The target is the thioredoxin-like protein Clot, from Pentapetalae.

Target sequence: MTLKVFTSTVSNFDSVFEKFRSEIPQHKANLILFLADNDPSTSLSWCPDCVRAEPVIYKKLEASPNEIALLKAYVGDRPTWRNPHHPWRVDPKFKLTGVPTLIRWENDAVKGRLEDHEAHIEKKIEALVADK

Starting minibinder: QYVDTSGMSPSVRRRFLTVRRMLIAFRRYMRNAKAKDEGFANFFRDLFAHFLRAGRAFDEAKLIEIQEDLEDFIKRFNQYLAEAAAAQ

A model of the two together, with the target as the first chain:
């Protein structure tokens, strides 16, 4: 198994993030994927870009010959996400502006990011994961 | 500030220009309101910058979502201004 997945909501993010950070040395690439929560009526993310991007991201990460960690962080329902004071919008580590957002997290900092219009693009996912 | 819309279908171009017009008008409105809340200021700056950076790649459905998000933001901002005025 080359892909390890952590999952968090806003409320438990601090504890999950600390576990994710403790395992960074075990992985060649460490990524955070911010996603919109599932809509209960459809069982799919309320954000169409998240629906499109997530399976492509998994495909590329699972195909990697390297150990990869992925923290999936759910931003909440659409009204929660639209709050200008959303914790991850104001958090200086991330300063999140949209979903999906795929971050390469290395050396306790953002090393690269793919925004909502690009997170589904295979070549960009590959480039983000590449150790160069 | 120009954004080239050549290559967009007529419906995508119309929606793009509508959202752009709304962003420009509301930027002026927010500047005149002199609001001190960093969350509102940062949210709008980031939304506008993202639209300018990525907006040419959006299909019409995405542009409708952005317009709806902007309309909701405008509603929240006006409520914030009303509450701030009532507090003084």
């Amino acid at each position: 198994m080359t892909l390890k997945v952590f999952t968090s909501t806003v409320s438990n993010f601090d504890s999950v993030f600390e576990k994710f950070r403790s395992e960074i040395p075990q992985h060649k690439a460490n990524l955070i994927l911010f996603l919109a929560d599932n809509d209960p009526s459809t069982s799919l993310s309320w954000c169409p870009d998240c629906v499109r991007a997530e399976p492509v991201i998994y495909k590329k990460l699972e195909a990697s010959p390297n150990e990869i960690a992925l923290l999936k962080a759910y931003v909440g329902d659409r009204p929660t996400w639209r709050n200008p004071h959303h914790p991850w919008r104001v958090d200086p580590k991330f300063k999140l502006t949209g979903v999906p957002t795929l971050i390469r997290w290395e050396n306790d900092a953002v090393k690269g990011r793919l925004e909502d219009h690009e997170a589904h693009i295979e070549k960009k996912i590959e480039a983000l994961v590449a150790d160069k | 500030q120009y954004v080239d819309t050549s290559g967009m279908s007529p419906s995508v171009r119309r929606r793009f220009l509508t959202v752009r017009r709304m962003l420009i008008a509301f930027r002026r409105y927010m500047r005149n309101a002199k609001a001190k809340d960093e969350g509102f200021a940062n949210f709008f700056r980031d939304l506008f910058a993202h639209f300018l950076r990525a907006g040419r790649a959006f299909d019409e459905a995405k542009l409708i979502e952005i317009q709806e998000d902007l309309e909701d933001f405008i509603k929240r901002f006006n409520q914030y201004l009303a509450e701030a005025a009532a507090a003084q």

Every structure and every effect on binding described here is a computational prediction rather than a measurement.

## Candidate 1: D37→E

The binder's D37 sits in a loop and hydrogen-bonds to the target's H85. Does D37→E enhance binding?

No, predicted binding is greatly diminished, and the model finds no reliable placement for the binder. Glutamate keeps the charge but adds a carbon, so reach may matter here. The starting design remains the incumbent, our best so far.

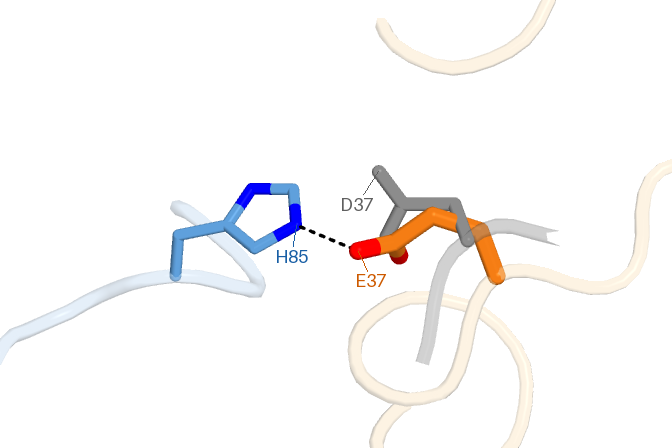
D37→E beside target H85, with the old side chain in gray, the new one in orange and target residues in blue. Here and below, any dashes link polar atoms that lie close in one sampled model; the description keeps to bonds found in a majority of the models.

## Candidate 2: R76→Y

On binder helix 3, R76 hydrogen-bonds to the backbone of target P79 and rests against target R82. After R76→Y, how well does the design bind?

Probably far less well than before. Tyrosine contacts target N83 and P84 instead, and binder E65 loses a backbone hydrogen bond with target R78. The new contacts apparently cannot replace arginine's.

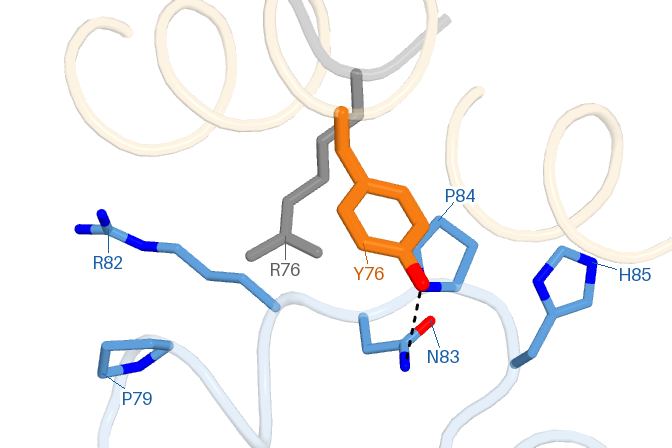
R76→Y with target P79, R82, N83, P84 and H85.

## Candidate 3: F40→W

F40, on binder helix 2, lies against target P84. Does F40→W outperform the incumbent?

No, it is predicted to underperform badly, with no convincing bound arrangement. Aromatic rings often stack well on proline, but tryptophan's double ring may not fit this spot.

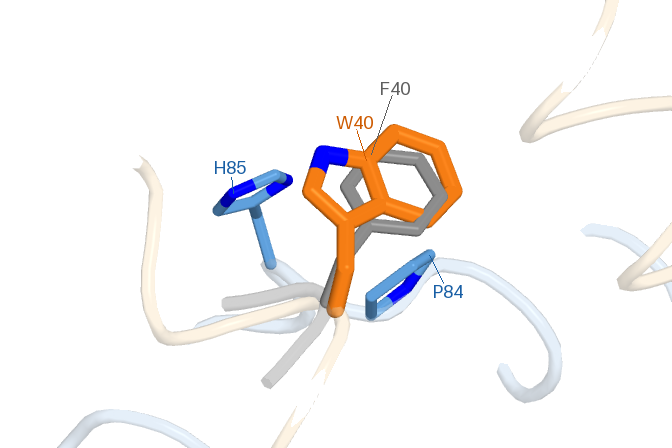
F40→W with target P84 and H85.

## Candidate 4: D37→Y

D37→Y puts an aromatic ring in place of the loop aspartate that hydrogen-bonds to target H85. Is binding enhanced?

No, it drops sharply in the prediction, and the binder's position becomes uncertain. Tyrosine can form hydrogen bonds, but it is probably a poor stand-in for a short, charged side chain.

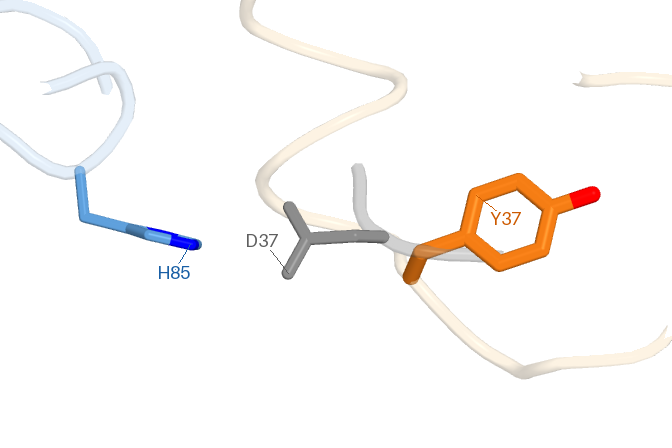
D37→Y beside target H85.

## Candidate 5: K62→Y

From binder helix 3, K62 forms salt bridges with target D49 and D116. How does binding fare after K62→Y?

It is expected to be much weaker. Tyrosine hydrogen-bonds to D49, but both of lysine's salt bridges are gone. Binder R53 gains contacts with target D116 and H117, apparently too little to offset removing a positive charge beside two acids.

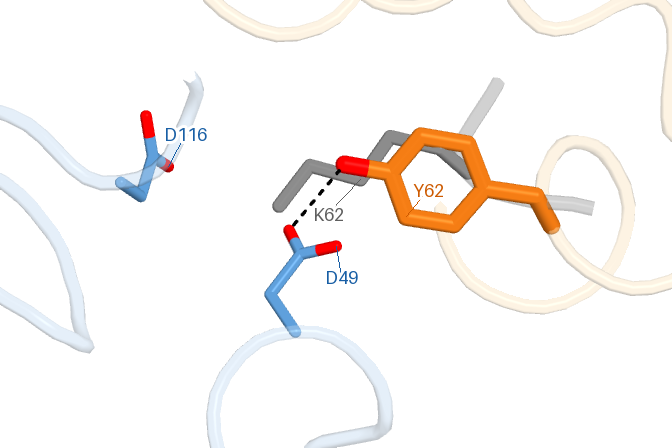
K62→Y with target D49 and D116.

## Candidate 6: A54→S

A54, on binder helix 2, nestles against target H117. Is it fair to say that A54→S beats the incumbent?

No, its computed binding falls far short. Serine makes no lasting target contact, and the backbone hydrogen bond between binder E65 and target R78 disappears. Alanine's nonpolar surface and stronger preference for helices could both matter.

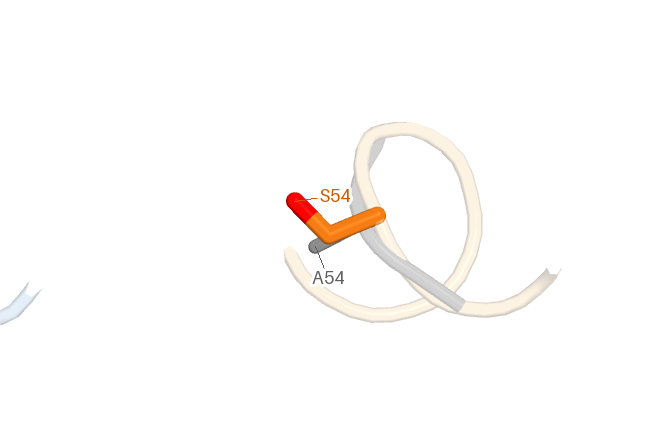
A54→S, with the old binder overlaid on the new pose and no target residue near enough to draw.

## Candidate 7: F43→T

F43, on binder helix 2, touches target P84 and R89. Does F43→T strengthen binding?

Yes, predicted binding improves, and this candidate becomes the incumbent. Threonine keeps the P84 contact and gives up R89, while binder R53 gains a salt bridge to target D116 and packing with target H117. A more polar side chain may suit position 43, though the contacts do not settle the cause.

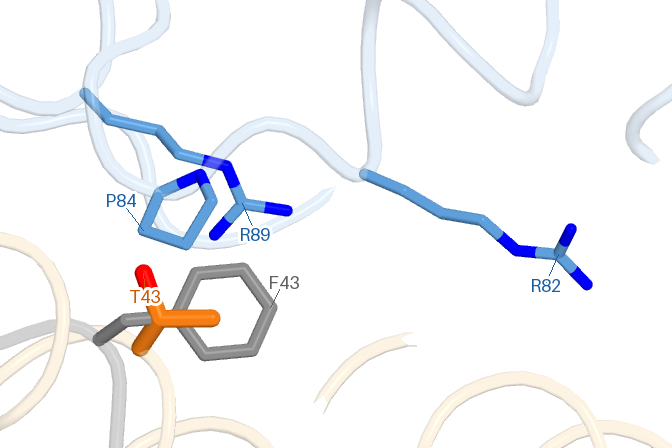
F43→T with target R82, P84 and R89.

## Candidate 8: D72→P

The binder's D72 leans on target R82 from helix 3. With T43 carried forward, how well does a D72→P variant bind?

Probably much less well than the incumbent. No trustworthy complex emerges. Proline lacks the backbone hydrogen that a helix uses for bonding, so it may distort this stretch of the binding surface.

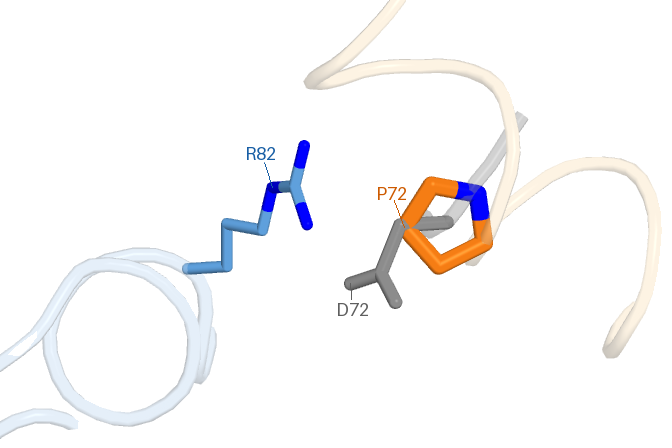
D72→P near target R82, with the variant overlaid on the earlier design's pose.

## Candidate 9: G39→N

G39, on binder helix 2, only grazes target P84 and H85. Does G39→N outdo the incumbent?

No, it is modelled as far weaker. Asparagine presses against P84, but binder D37 loses its packing with H85. Adding a side chain here may crowd the neighboring loop contact.

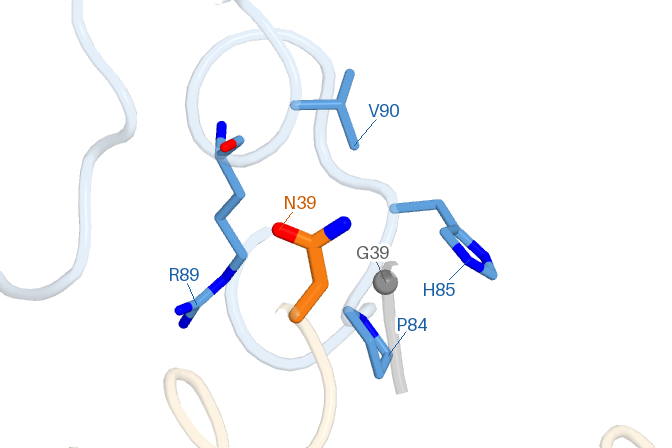
G39→N with target P84, H85, R89 and V90.

## Candidate 10: R76→K

R76→K keeps the positive charge of the binder arginine that contacts target R82 and the backbone of target P79. Is binding improved?

No, computed binding is greatly reduced, and the binder cannot be placed with confidence. Charge alone seems insufficient: arginine's flat, branched tip offers packing and hydrogen-bonding geometry that lysine lacks.

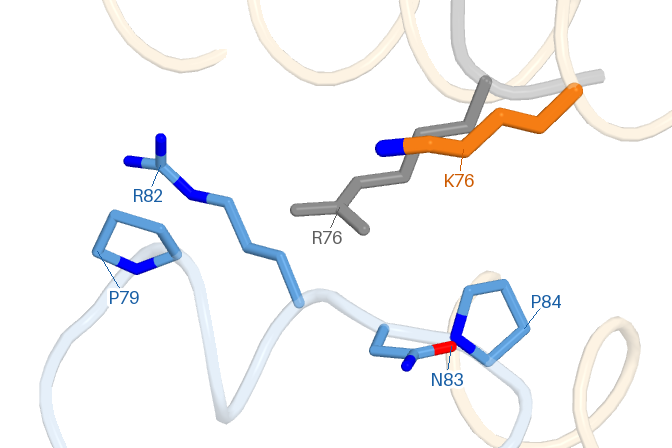
R76→K with target P79, R82, N83 and P84.

## Candidate 11: F73→Y

F73 meets target P84 from binder helix 3. What happens to binding when F73→Y adds a hydroxyl?

It is predicted to weaken considerably. The ring still touches P84, and binder E65 gains a salt bridge to target R78, but binder T43 loses its own P84 contact. The hydroxyl may disturb the packing around that proline.

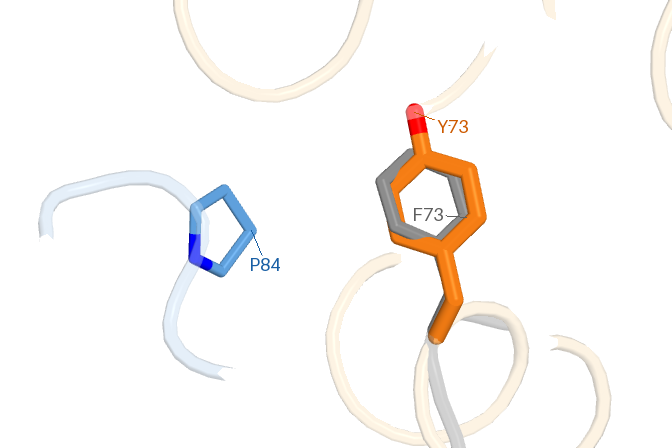
F73→Y beside target P84.

## Candidate 12: D69→Y

D69, on binder helix 3, starts out with salt bridges to target R78 and R82. Can D69→Y surpass the incumbent?

No, it trails far behind in the prediction, without a dependable binding pose. A bulky, neutral ring is probably a poor replacement for a small acid facing two arginines.

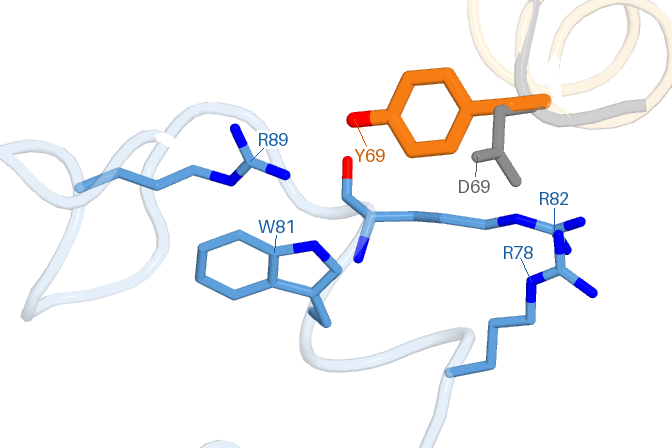
D69→Y overlaid on the earlier design's pose, with target R78, W81, R82 and R89.

## Candidate 13: F40→K

In the incumbent, F40 rests against both P84 and H85 of the target. Does F40→K enhance binding?

No, modelled binding falls steeply, and no clear docking arrangement remains. Lysine replaces a flat, nonpolar face with a flexible, charged chain. Together with the tryptophan result, this suggests a need for a ring of phenylalanine's size.

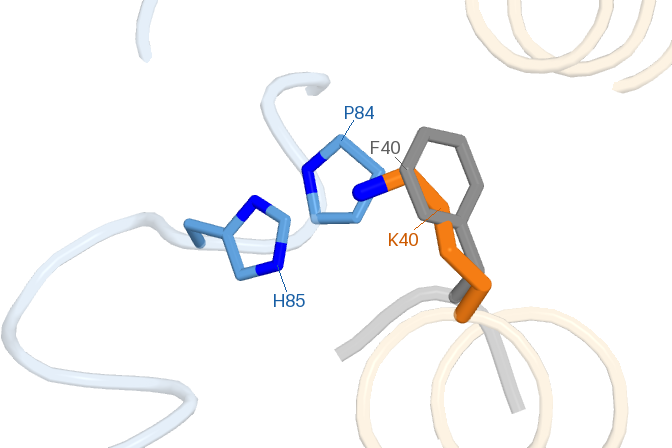
F40→K overlaid on the earlier design's pose, with target P84 and H85.

## Candidate 14: D37→Q

The incumbent's D37 both hydrogen-bonds to target H85 and packs against it. After D37→Q, how well does the binder hold on?

Probably far less well, and the model offers no credible pose. Glutamine is longer and neutral. Like glutamate and tyrosine, it may overshoot a contact that aspartate fits neatly.

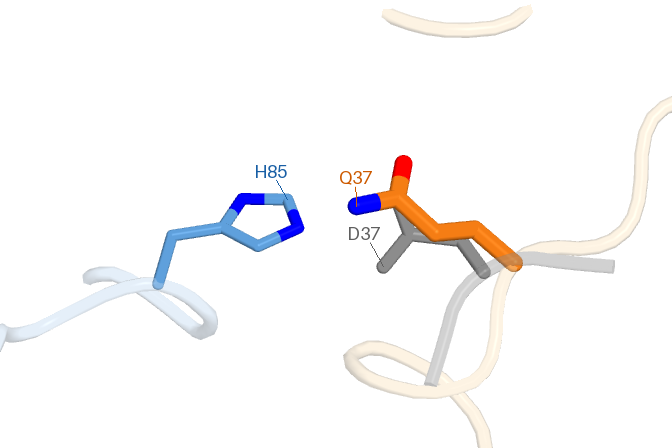
D37→Q overlaid on the earlier design's pose, beside target H85.

## Candidate 15: D72→W

D72→W places a large ring on binder helix 3, where aspartate touches target R82. Does this substitution beat the incumbent?

No, it is predicted to lose by a wide margin. Tryptophan still touches R82, but binder R76 loses its hold on target P79 and R82, and binder R53 loses its salt bridge to target D116. The ring may displace R76, one helical turn away.

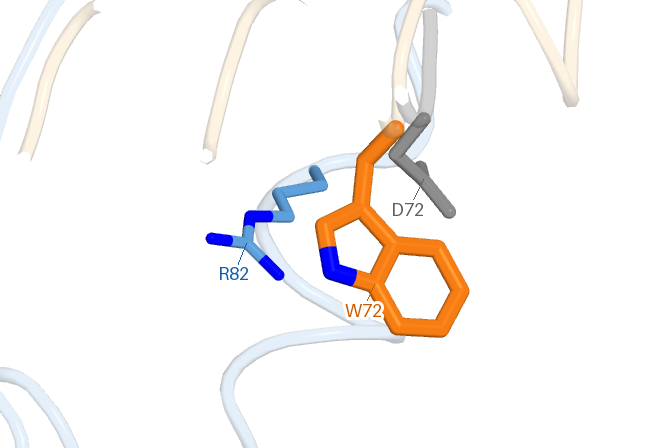
D72→W beside target R82.

## Candidate 16: T43→Y

T43, on binder helix 2, contacts only P84 of the target. Is binding enhanced by T43→Y?

Yes, predicted binding is stronger, making this the new incumbent. Tyrosine spans target R82, P84 and R89. Binder D69 gains packing with R82 but loses its salt bridge to target R78, and binder R53 loses its bridge to target D116.

The broader contact plausibly helps. Since phenylalanine ranks below both threonine and tyrosine, a ring alone seems insufficient, and a hydroxyl may suit this arginine-flanked patch.

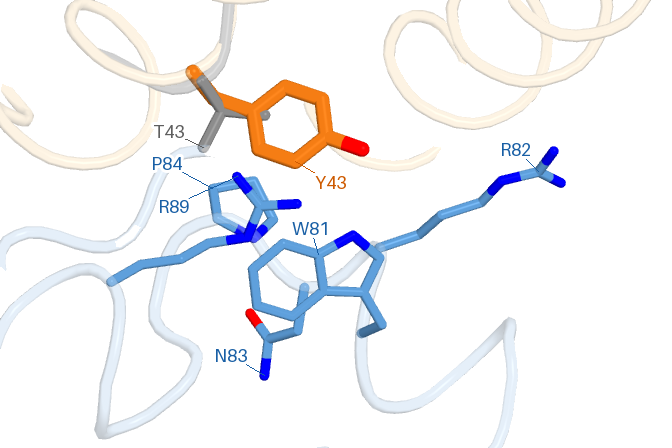
T43→Y with target W81, R82, N83, P84 and R89.

## The design and its interface

The best design overall differs from the start only by F43→Y, reached by way of threonine, and is predicted to bind far better, with a confidently modelled interface.

Final sequence: QYVDTSGMSPSVRRRFLTVRRMLIAFRRYMRNAKAKDEGFANYFRDLFAHFLRAGRAFDEAKLIEIQEDLEDFIKRFNQYLAEAAAAQ

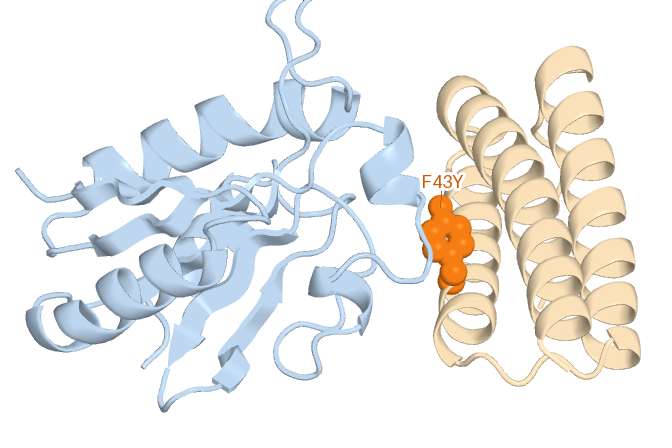
The final complex, with the target in pale blue, the binder in pale orange and the F43→Y side chain as orange spheres.

The predictions favor a binder that surrounds target P84 with the rings of F40, Y43 and F73. Tyrosine is the best of the three residues compared at position 43, while phenylalanine is preferred at 40 and 73. Nearby, they favor a short acid at binder position 37 to meet target H85, and glycine over asparagine at 39.

Along binder helix 3, the favored pattern is largely one of complementary charges: K62 pairs with target D49, E65 with target R78, and D69 with target R82. Binder D72 and R76 also lie against R82, with R76 reaching the backbone of target P79. On binder helix 2, alanine is preferred to serine at 54. Binder D46, H50 and R53 cover target T97, D116 and H117, although these three binder positions, like E65, are never varied.

The predictions argue against proline or tryptophan at binder position 72, and against trading the charged contacts at 37, 62, 69 and 76 for tyrosine. They also discourage assuming that a similar residue is safe: D37→E and R76→K both preserve charge, yet each carries a large predicted cost.